Sequence changes in a minibinder against a DUF1330 domain-containing protein

The target is a DUF1330 domain-containing protein from Alphaproteobacteria.

Target sequence: MFHMLTCFDLKPGTEIGAFRSSYSDFVKYMQSINLVEGTGPIGERQSDTAMDTDGERDHSFFVIMSFKDRAQVDEAVALLYAHDGPSEVAHKAVYWKVENPVFICWQDLD

Starting binder sequence: VAKKKLTPRQRRRQRLREEADQFLEEAKEKLKELGIPNDDKVEFYLYVLYHAASQGVLGKVAKYPEIRKFLDLLRQ

Computation, not experiment, supplied both the structures and the verdicts on whether a change strengthened, weakened or preserved binding.

1. The first step made one change to the starting design, which served as the initial reference: Val48Tyr, in helix 2 of the binder. Val48 packed against the target's Tyr81. Entry for Val48Tyr: relative to the reference, predicted binding deteriorated sharply. The model did not settle on a placement for the variant, so no new contacts can be described. A likely reason is size, since a bulky ring replaced a small side chain where the binder meets Tyr81. The reference was kept.

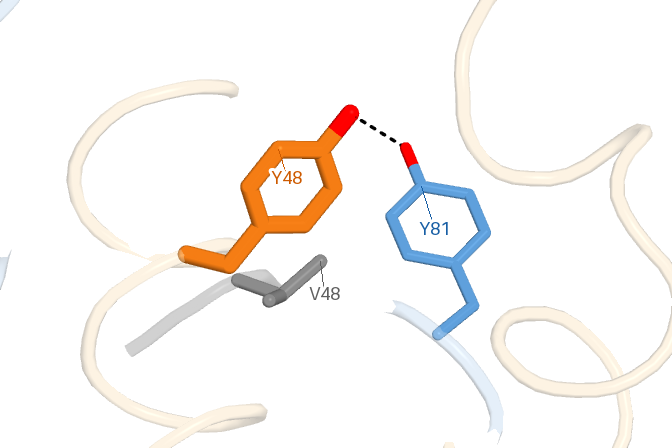
Close-up of Val48Tyr with the target's Tyr81; the old side chain is gray, the new one orange and the target's residue blue. Dashes in these pictures mark polar contacts in a single prediction; only those that persist from model to model count as bonds in the text.

2. This step combined Asp40Glu/Lys41Asp/Gln55Asn, all in helix 2. Asp40 formed a salt bridge with the target's Lys92, Lys41 packed on His83, and the side chain of Gln55 hydrogen-bonded to the backbone of Pro101. The call for the three together was that predicted binding was down. Glu40 kept the salt bridge, and Asp41 stayed on His83 with an added hydrogen bond. Asn55, however, made only marginal contact with Pro101 and Val102, and Phe44 no longer touched His91. The shorter Asn side chain may have cost the hydrogen bond at Pro101, but the step does not separate the three changes. The reference stood.

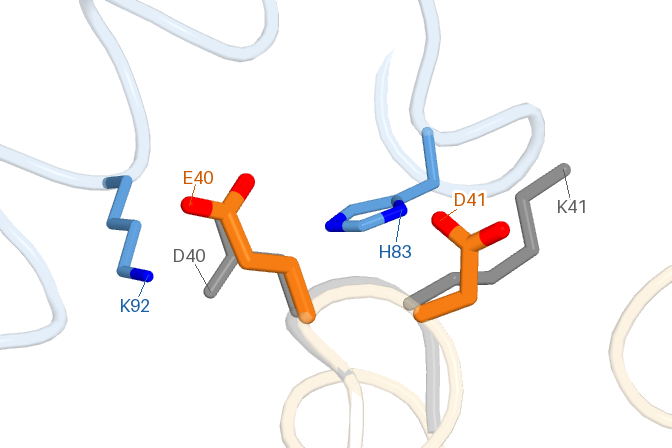
Close-up of Asp40Glu and Lys41Asp with the target's His83 and Lys92.

3. The changes here were Lys41Arg/Tyr64Leu/Ile67Tyr. Lys41 packed on the target's His83; Tyr64, in the loop before helix 4, covered Val77, Ala78 and Tyr81; and Ile67, in helix 4, also lay against Tyr81. With these changes, the binder was predicted to hold the target far less firmly. No reliable placement emerged, so the new contacts are unknown. Losing an aromatic ring at 64 and adding a bulky one at 67 both altered the surface facing Tyr81, and either could have contributed. None of the three was carried forward.

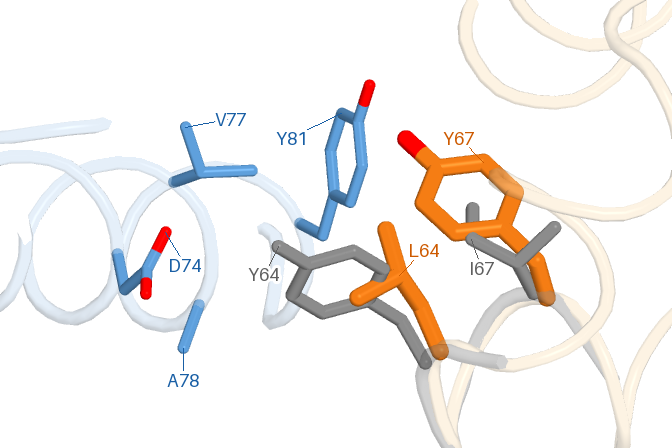
Close-up of Tyr64Leu and Ile67Tyr, with the variant laid onto the earlier design's pose, alongside the target's Asp74, Val77, Ala78 and Tyr81.

4. The single change was Phe44Arg, in helix 2. Phe44 touched more of the target than any other binder residue, packing on Leu80, Tyr81, His83, His91 and Tyr95. When it came to Phe44Arg, predicted binding to the target got much worse. The model gave no dependable position for the new side chain. The probable reason is polarity: a charged group took the place of a nonpolar ring in a largely aromatic setting. Phe44 was retained in the reference.

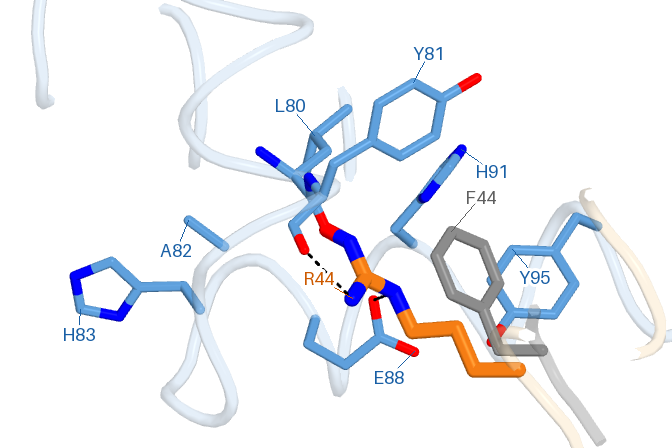
Close-up of Phe44Arg with the target's Leu80, Tyr81, Ala82, His83, Glu88, His91 and Tyr95.

5. Glu43Asp was tested next, also in helix 2. Glu43 packed on the target's Trp96. Entry for Glu43Asp: relative to the reference, predicted binding persisted essentially unchanged. Asp43 had no lasting contact with the target, perhaps because its side chain is shorter. The contact with Trp96 therefore appears to have contributed little. With no predicted gain, the change was not adopted.

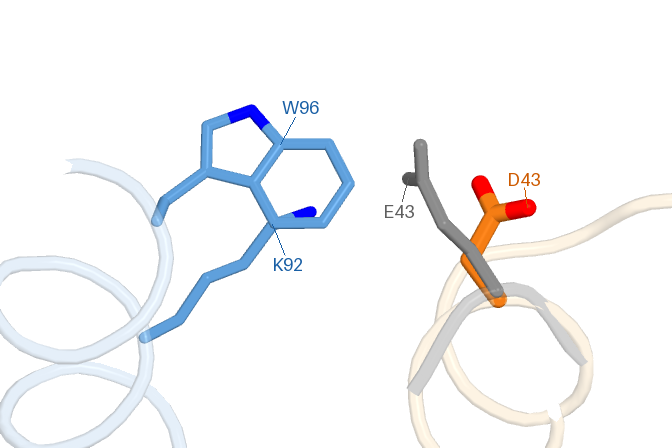
Close-up of Glu43Asp with the target's Lys92 and Trp96.

6. The loop position was changed on its own, as Tyr64Asn. In the reference, Tyr64 packed on the target's Val77, Ala78 and Tyr81. The call for Tyr64Asn was that predicted binding was down. Asn64 still reached Tyr81 but lost Val77 and Ala78, and the neighboring Glu66 lost its contact with Ala82. A small polar side chain probably covers this mostly nonpolar patch less well than a tyrosine ring. Tyr64 remained in place.

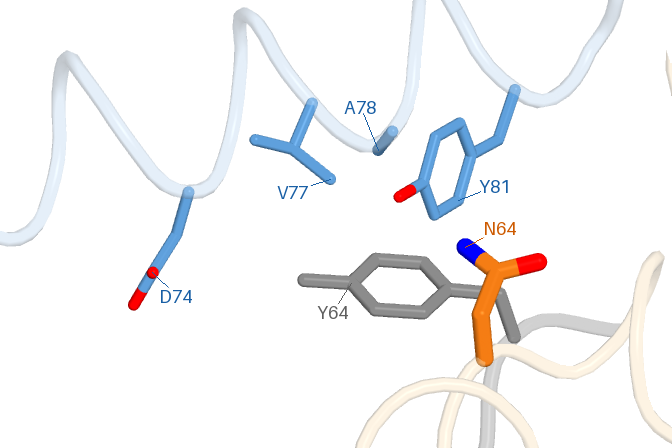
Close-up of Tyr64Asn with the target's Asp74, Val77, Ala78 and Tyr81.

7. The same position was then given a larger ring, Tyr64Trp. The residue being replaced was again Tyr64, resting on the target's Val77, Ala78 and Tyr81. With Tyr64Trp, the binder was predicted to hold the target less firmly. Trp64 kept all three contacts and added Asp74, so the contacts do not explain the loss. The extra bulk may have carried a cost that they do not show. The reference was unchanged.

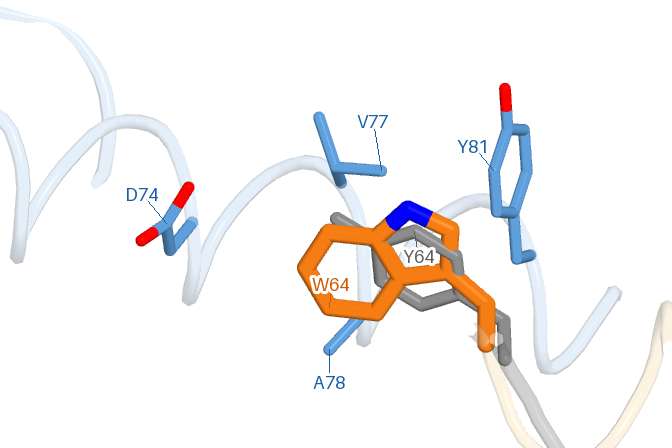
Close-up of Tyr64Trp with the target's Asp74, Val77, Ala78 and Tyr81.

8. Asp40Ala removed the acidic group from position 40 in helix 2, where Asp40 formed a salt bridge with the target's Lys92. When it came to Asp40Ala, predicted binding to the target got worse. Ala40 made only slight contact with His83, while the binder's Glu43 formed a salt bridge with Lys92 instead. Alanine has no charge to pair with lysine, and the substitute from Glu43 apparently did not make up the difference. Asp40 was kept.

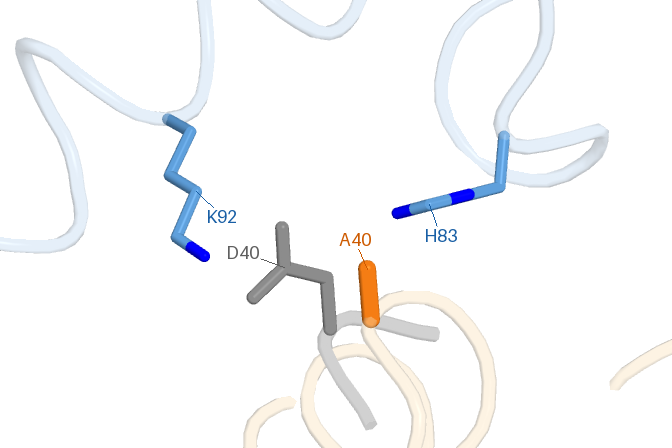
Close-up of Asp40Ala with the target's His83 and Lys92.

9. Phe44Gln placed an uncharged polar side chain at position 44. Phe44 was still packed among the target's Leu80, Tyr81, His83, His91 and Tyr95. Entry for Phe44Gln: relative to the reference, predicted binding deteriorated sharply. Again the model could not place the variant with confidence. Because glutamine carries no charge, the arginine result at this position probably reflects more than charge alone; loss of the nonpolar ring is the simpler inference. The reference did not change.

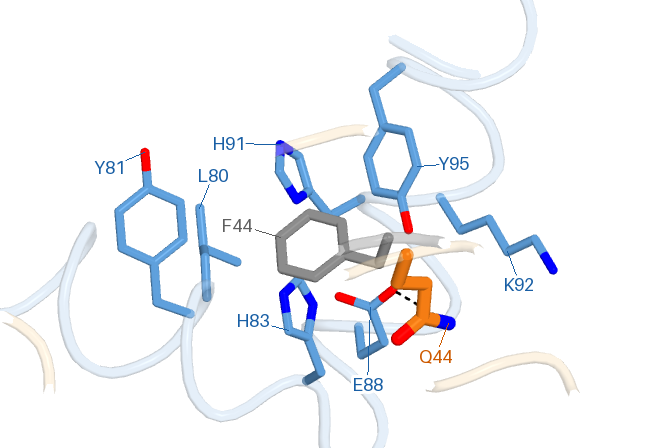
Close-up of Phe44Gln with the target's Leu80, Tyr81, His83, Glu88, His91, Lys92 and Tyr95.

10. Tyr45Val changed the next residue of helix 2. The side chain of Tyr45 hydrogen-bonded to the backbone of the target's Tyr81 and packed on His83. The call for Tyr45Val was that predicted binding was far down. No trustworthy placement was obtained. Valine is smaller and cannot form a side-chain hydrogen bond, which likely accounts for at least part of the loss. Tyr45 stayed in the reference.

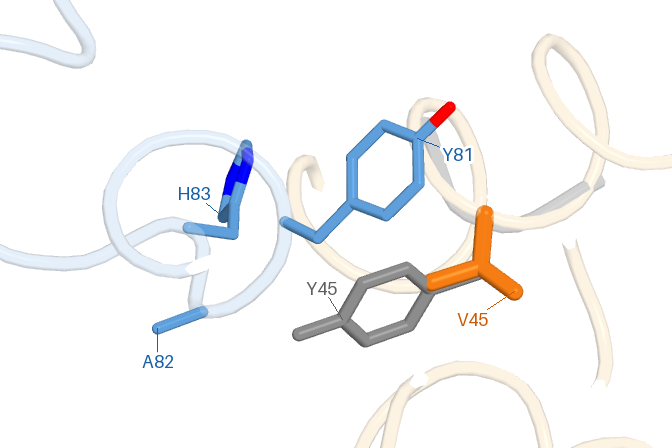
Close-up of Tyr45Val with the target's Tyr81, Ala82 and His83.

11. Three changes were made together: Arg9Trp/His51Phe/Tyr64Leu. Arg9, in helix 1, only grazed the target's Glu56; His51, in helix 2, packed on Pro101; and Tyr64 covered Val77, Ala78 and Tyr81. With these changes, the binder was predicted to hold the target far less firmly. The variant's position at the interface was left unresolved. Replacing the Tyr64 ring may have contributed, but the result cannot be assigned to any one change. All three were dropped.

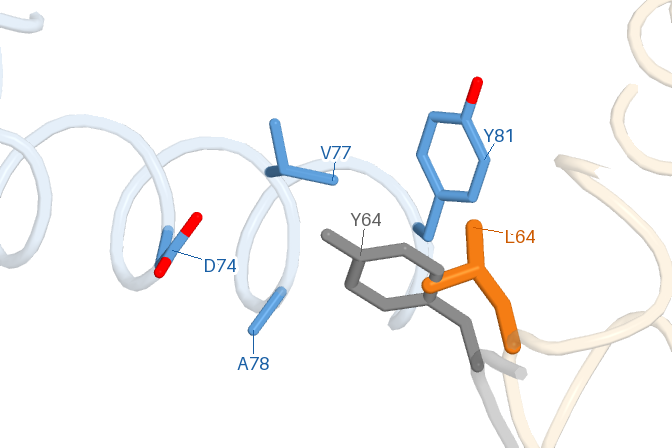
Close-up of Tyr64Leu with the target's Asp74, Val77, Ala78 and Tyr81.

12. This step paired His51Asn/Lys60Arg. His51 packed on the target's Pro101, while Lys60, in helix 3, had no stable contact with the target. When it came to this pair, predicted binding to the target got better. Asn51 still packed on Pro101, and Arg60 remained without a stable contact. The contacts do not explain the gain or show which change supplied it. Both were carried forward in a new reference.

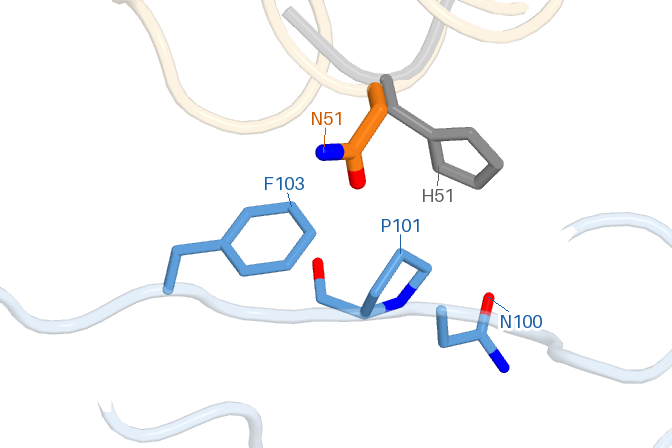
Close-up of His51Asn with the target's Asn100, Pro101 and Phe103.

13. Tyr47Met was made on that design, again in helix 2. Tyr47 packed on the target's Tyr95 and Pro101. Entry for Tyr47Met: relative to the reference, predicted binding improved. Met47 kept Tyr95 but gave up Pro101, so the gain did not come from wider contact. A flexible, nonpolar side chain may simply suit the Tyr95 surface better than a tyrosine. Met47 joined the reference.

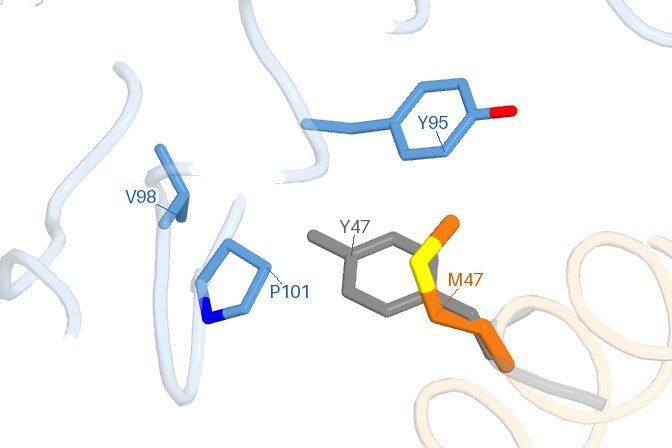
Close-up of Tyr47Met with the target's Tyr95, Val98 and Pro101.

14. The next combination was Val1Met/Leu34Lys/Glu66Asp. Val1, at the start of the chain, and Leu34, in helix 1, had no stable contact with the target; Glu66, in helix 4, packed on Ala82. The call for the combination was that predicted binding was up. Asp66 kept Ala82 and added Tyr81, while Met1 and Lys34 remained away from the target. The shorter acid may fit slightly better here, but the other two changes could also have contributed. All three entered the reference.

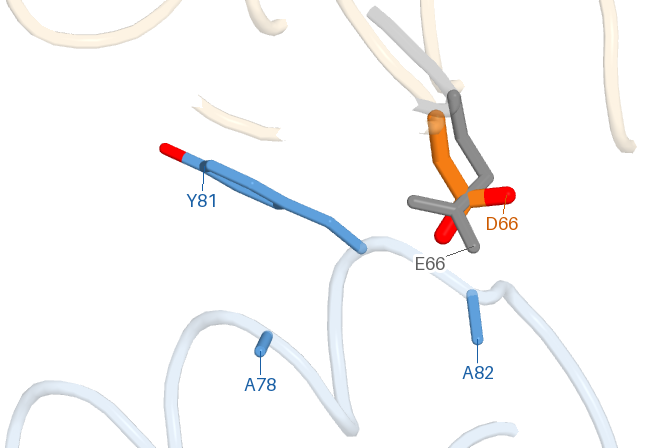
Close-up of Glu66Asp with the target's Ala78, Tyr81 and Ala82.

15. Ile67Trp changed the helix 4 residue that packed on the target's Tyr81. With Ile67Trp, the binder was predicted to hold the target far less firmly. Trp67 still packed on Tyr81 and hydrogen-bonded to its backbone, and Asn51 gained a contact with Pro101. In exchange, Tyr45 lost its hydrogen bond to the Tyr81 backbone, and Val61 and Asp66 lost their contacts with Tyr81. The larger side chain probably disturbed its neighbors around this shared residue. Ile67 was retained.

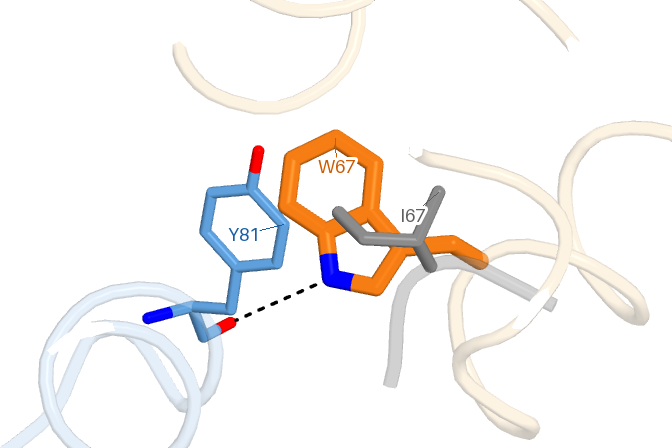
Close-up of Ile67Trp with the target's Tyr81.

16. Val61Tyr tested a ring in helix 3, where Val61 packed on the target's Tyr81. When it came to Val61Tyr, predicted binding to the target got worse. Tyr61 still packed on Tyr81, and Asn51 gained packing on Pro101 and a side-chain hydrogen bond to its backbone. These contacts do not account for the decline, though added bulk beside Tyr81 is a possible cause. The reference was not altered.

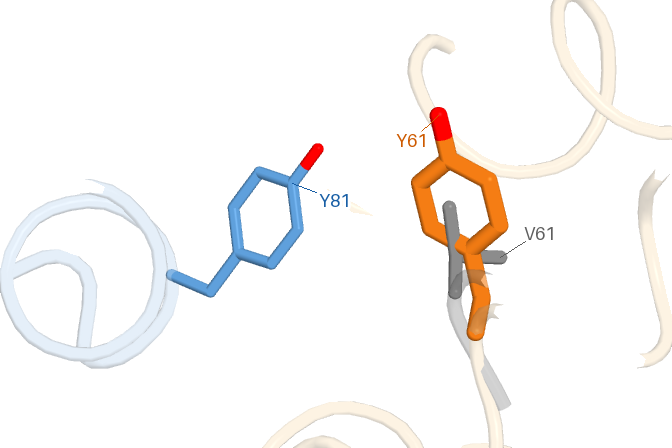
Close-up of Val61Tyr with the target's Tyr81.

17. Arg13Tyr/Phe44His joined a change in helix 1 to one in helix 2. Arg13 formed a salt bridge with the target's Glu56, and Phe44 packed on Tyr81, His83, His91 and Tyr95. Entry for Arg13Tyr/Phe44His: relative to the reference, predicted binding deteriorated sharply. Tyr13 had no stable contact with the target. His44 packed on His83 and Tyr95 and hydrogen-bonded to His83, but lost Tyr81 and His91. Some contacts appeared elsewhere, while Val61 lost Tyr81. Loss of the charge pair and a more polar ring at 44 are both plausible causes, and the step does not separate them. Neither change was kept.

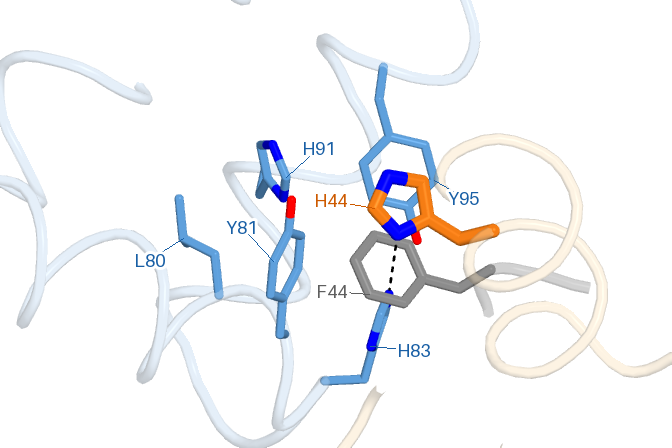
Close-up of Phe44His with the target's Leu80, Tyr81, His83, His91 and Tyr95.

The overall best was the design reached at step 14, carrying Val1Met/Leu34Lys/Tyr47Met/His51Asn/Lys60Arg/Glu66Asp. It was predicted to bind far better than the starting design.

Final binder sequence: MAKKKLTPRQRRRQRLREEADQFLEEAKEKLKEKGIPNDDKVEFYLMVLYNAASQGVLGRVAKYPDIRKFLDLLRQ

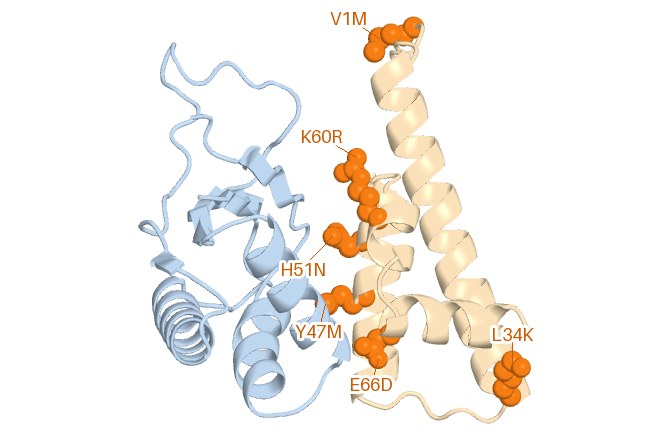
The whole final complex, with the target in pale blue, the binder in pale orange and the side chains that differ from the start as orange spheres.

What this target wants from a binder

The predictions favor a binder built around the target's Tyr81. Position 44 carries much of the interface and should be phenylalanine: arginine and glutamine were each strongly unfavorable alone, as was histidine alongside a second change. Position 45 should keep its tyrosine, whose side chain bonds to the Tyr81 backbone.

Around Tyr81, small or medium nonpolar side chains are favored at 48, 61 and 67. Larger aromatic residues were predicted to be worse at all three, even where contact with Tyr81 survived. Position 64 is different: tyrosine outperformed both asparagine and tryptophan, and leucine appeared only in unfavorable combinations.

Charge matters at the edges. Aspartate at 40 is favored opposite Lys92; alanine was worse, while glutamate was tested only in a combination. Arginine at 13 pairs with Glu56, and glutamine at 55 bonds to the Pro101 backbone, but both were changed only alongside other residues, so their individual importance is less certain. Position 43 appears tolerant of a shorter acid.

Methionine is favored at 47, against Tyr95. Asparagine at 51 and aspartate at 66 belong to favorable combinations, without proof that either was responsible. The main things to avoid are polar replacements for Phe44, bulky rings at 48, 61 or 67, and the assumption that more contacts mean stronger binding: Tyr64Trp gained a contact and was predicted to be worse, whereas Tyr47Met lost one and was predicted to be better.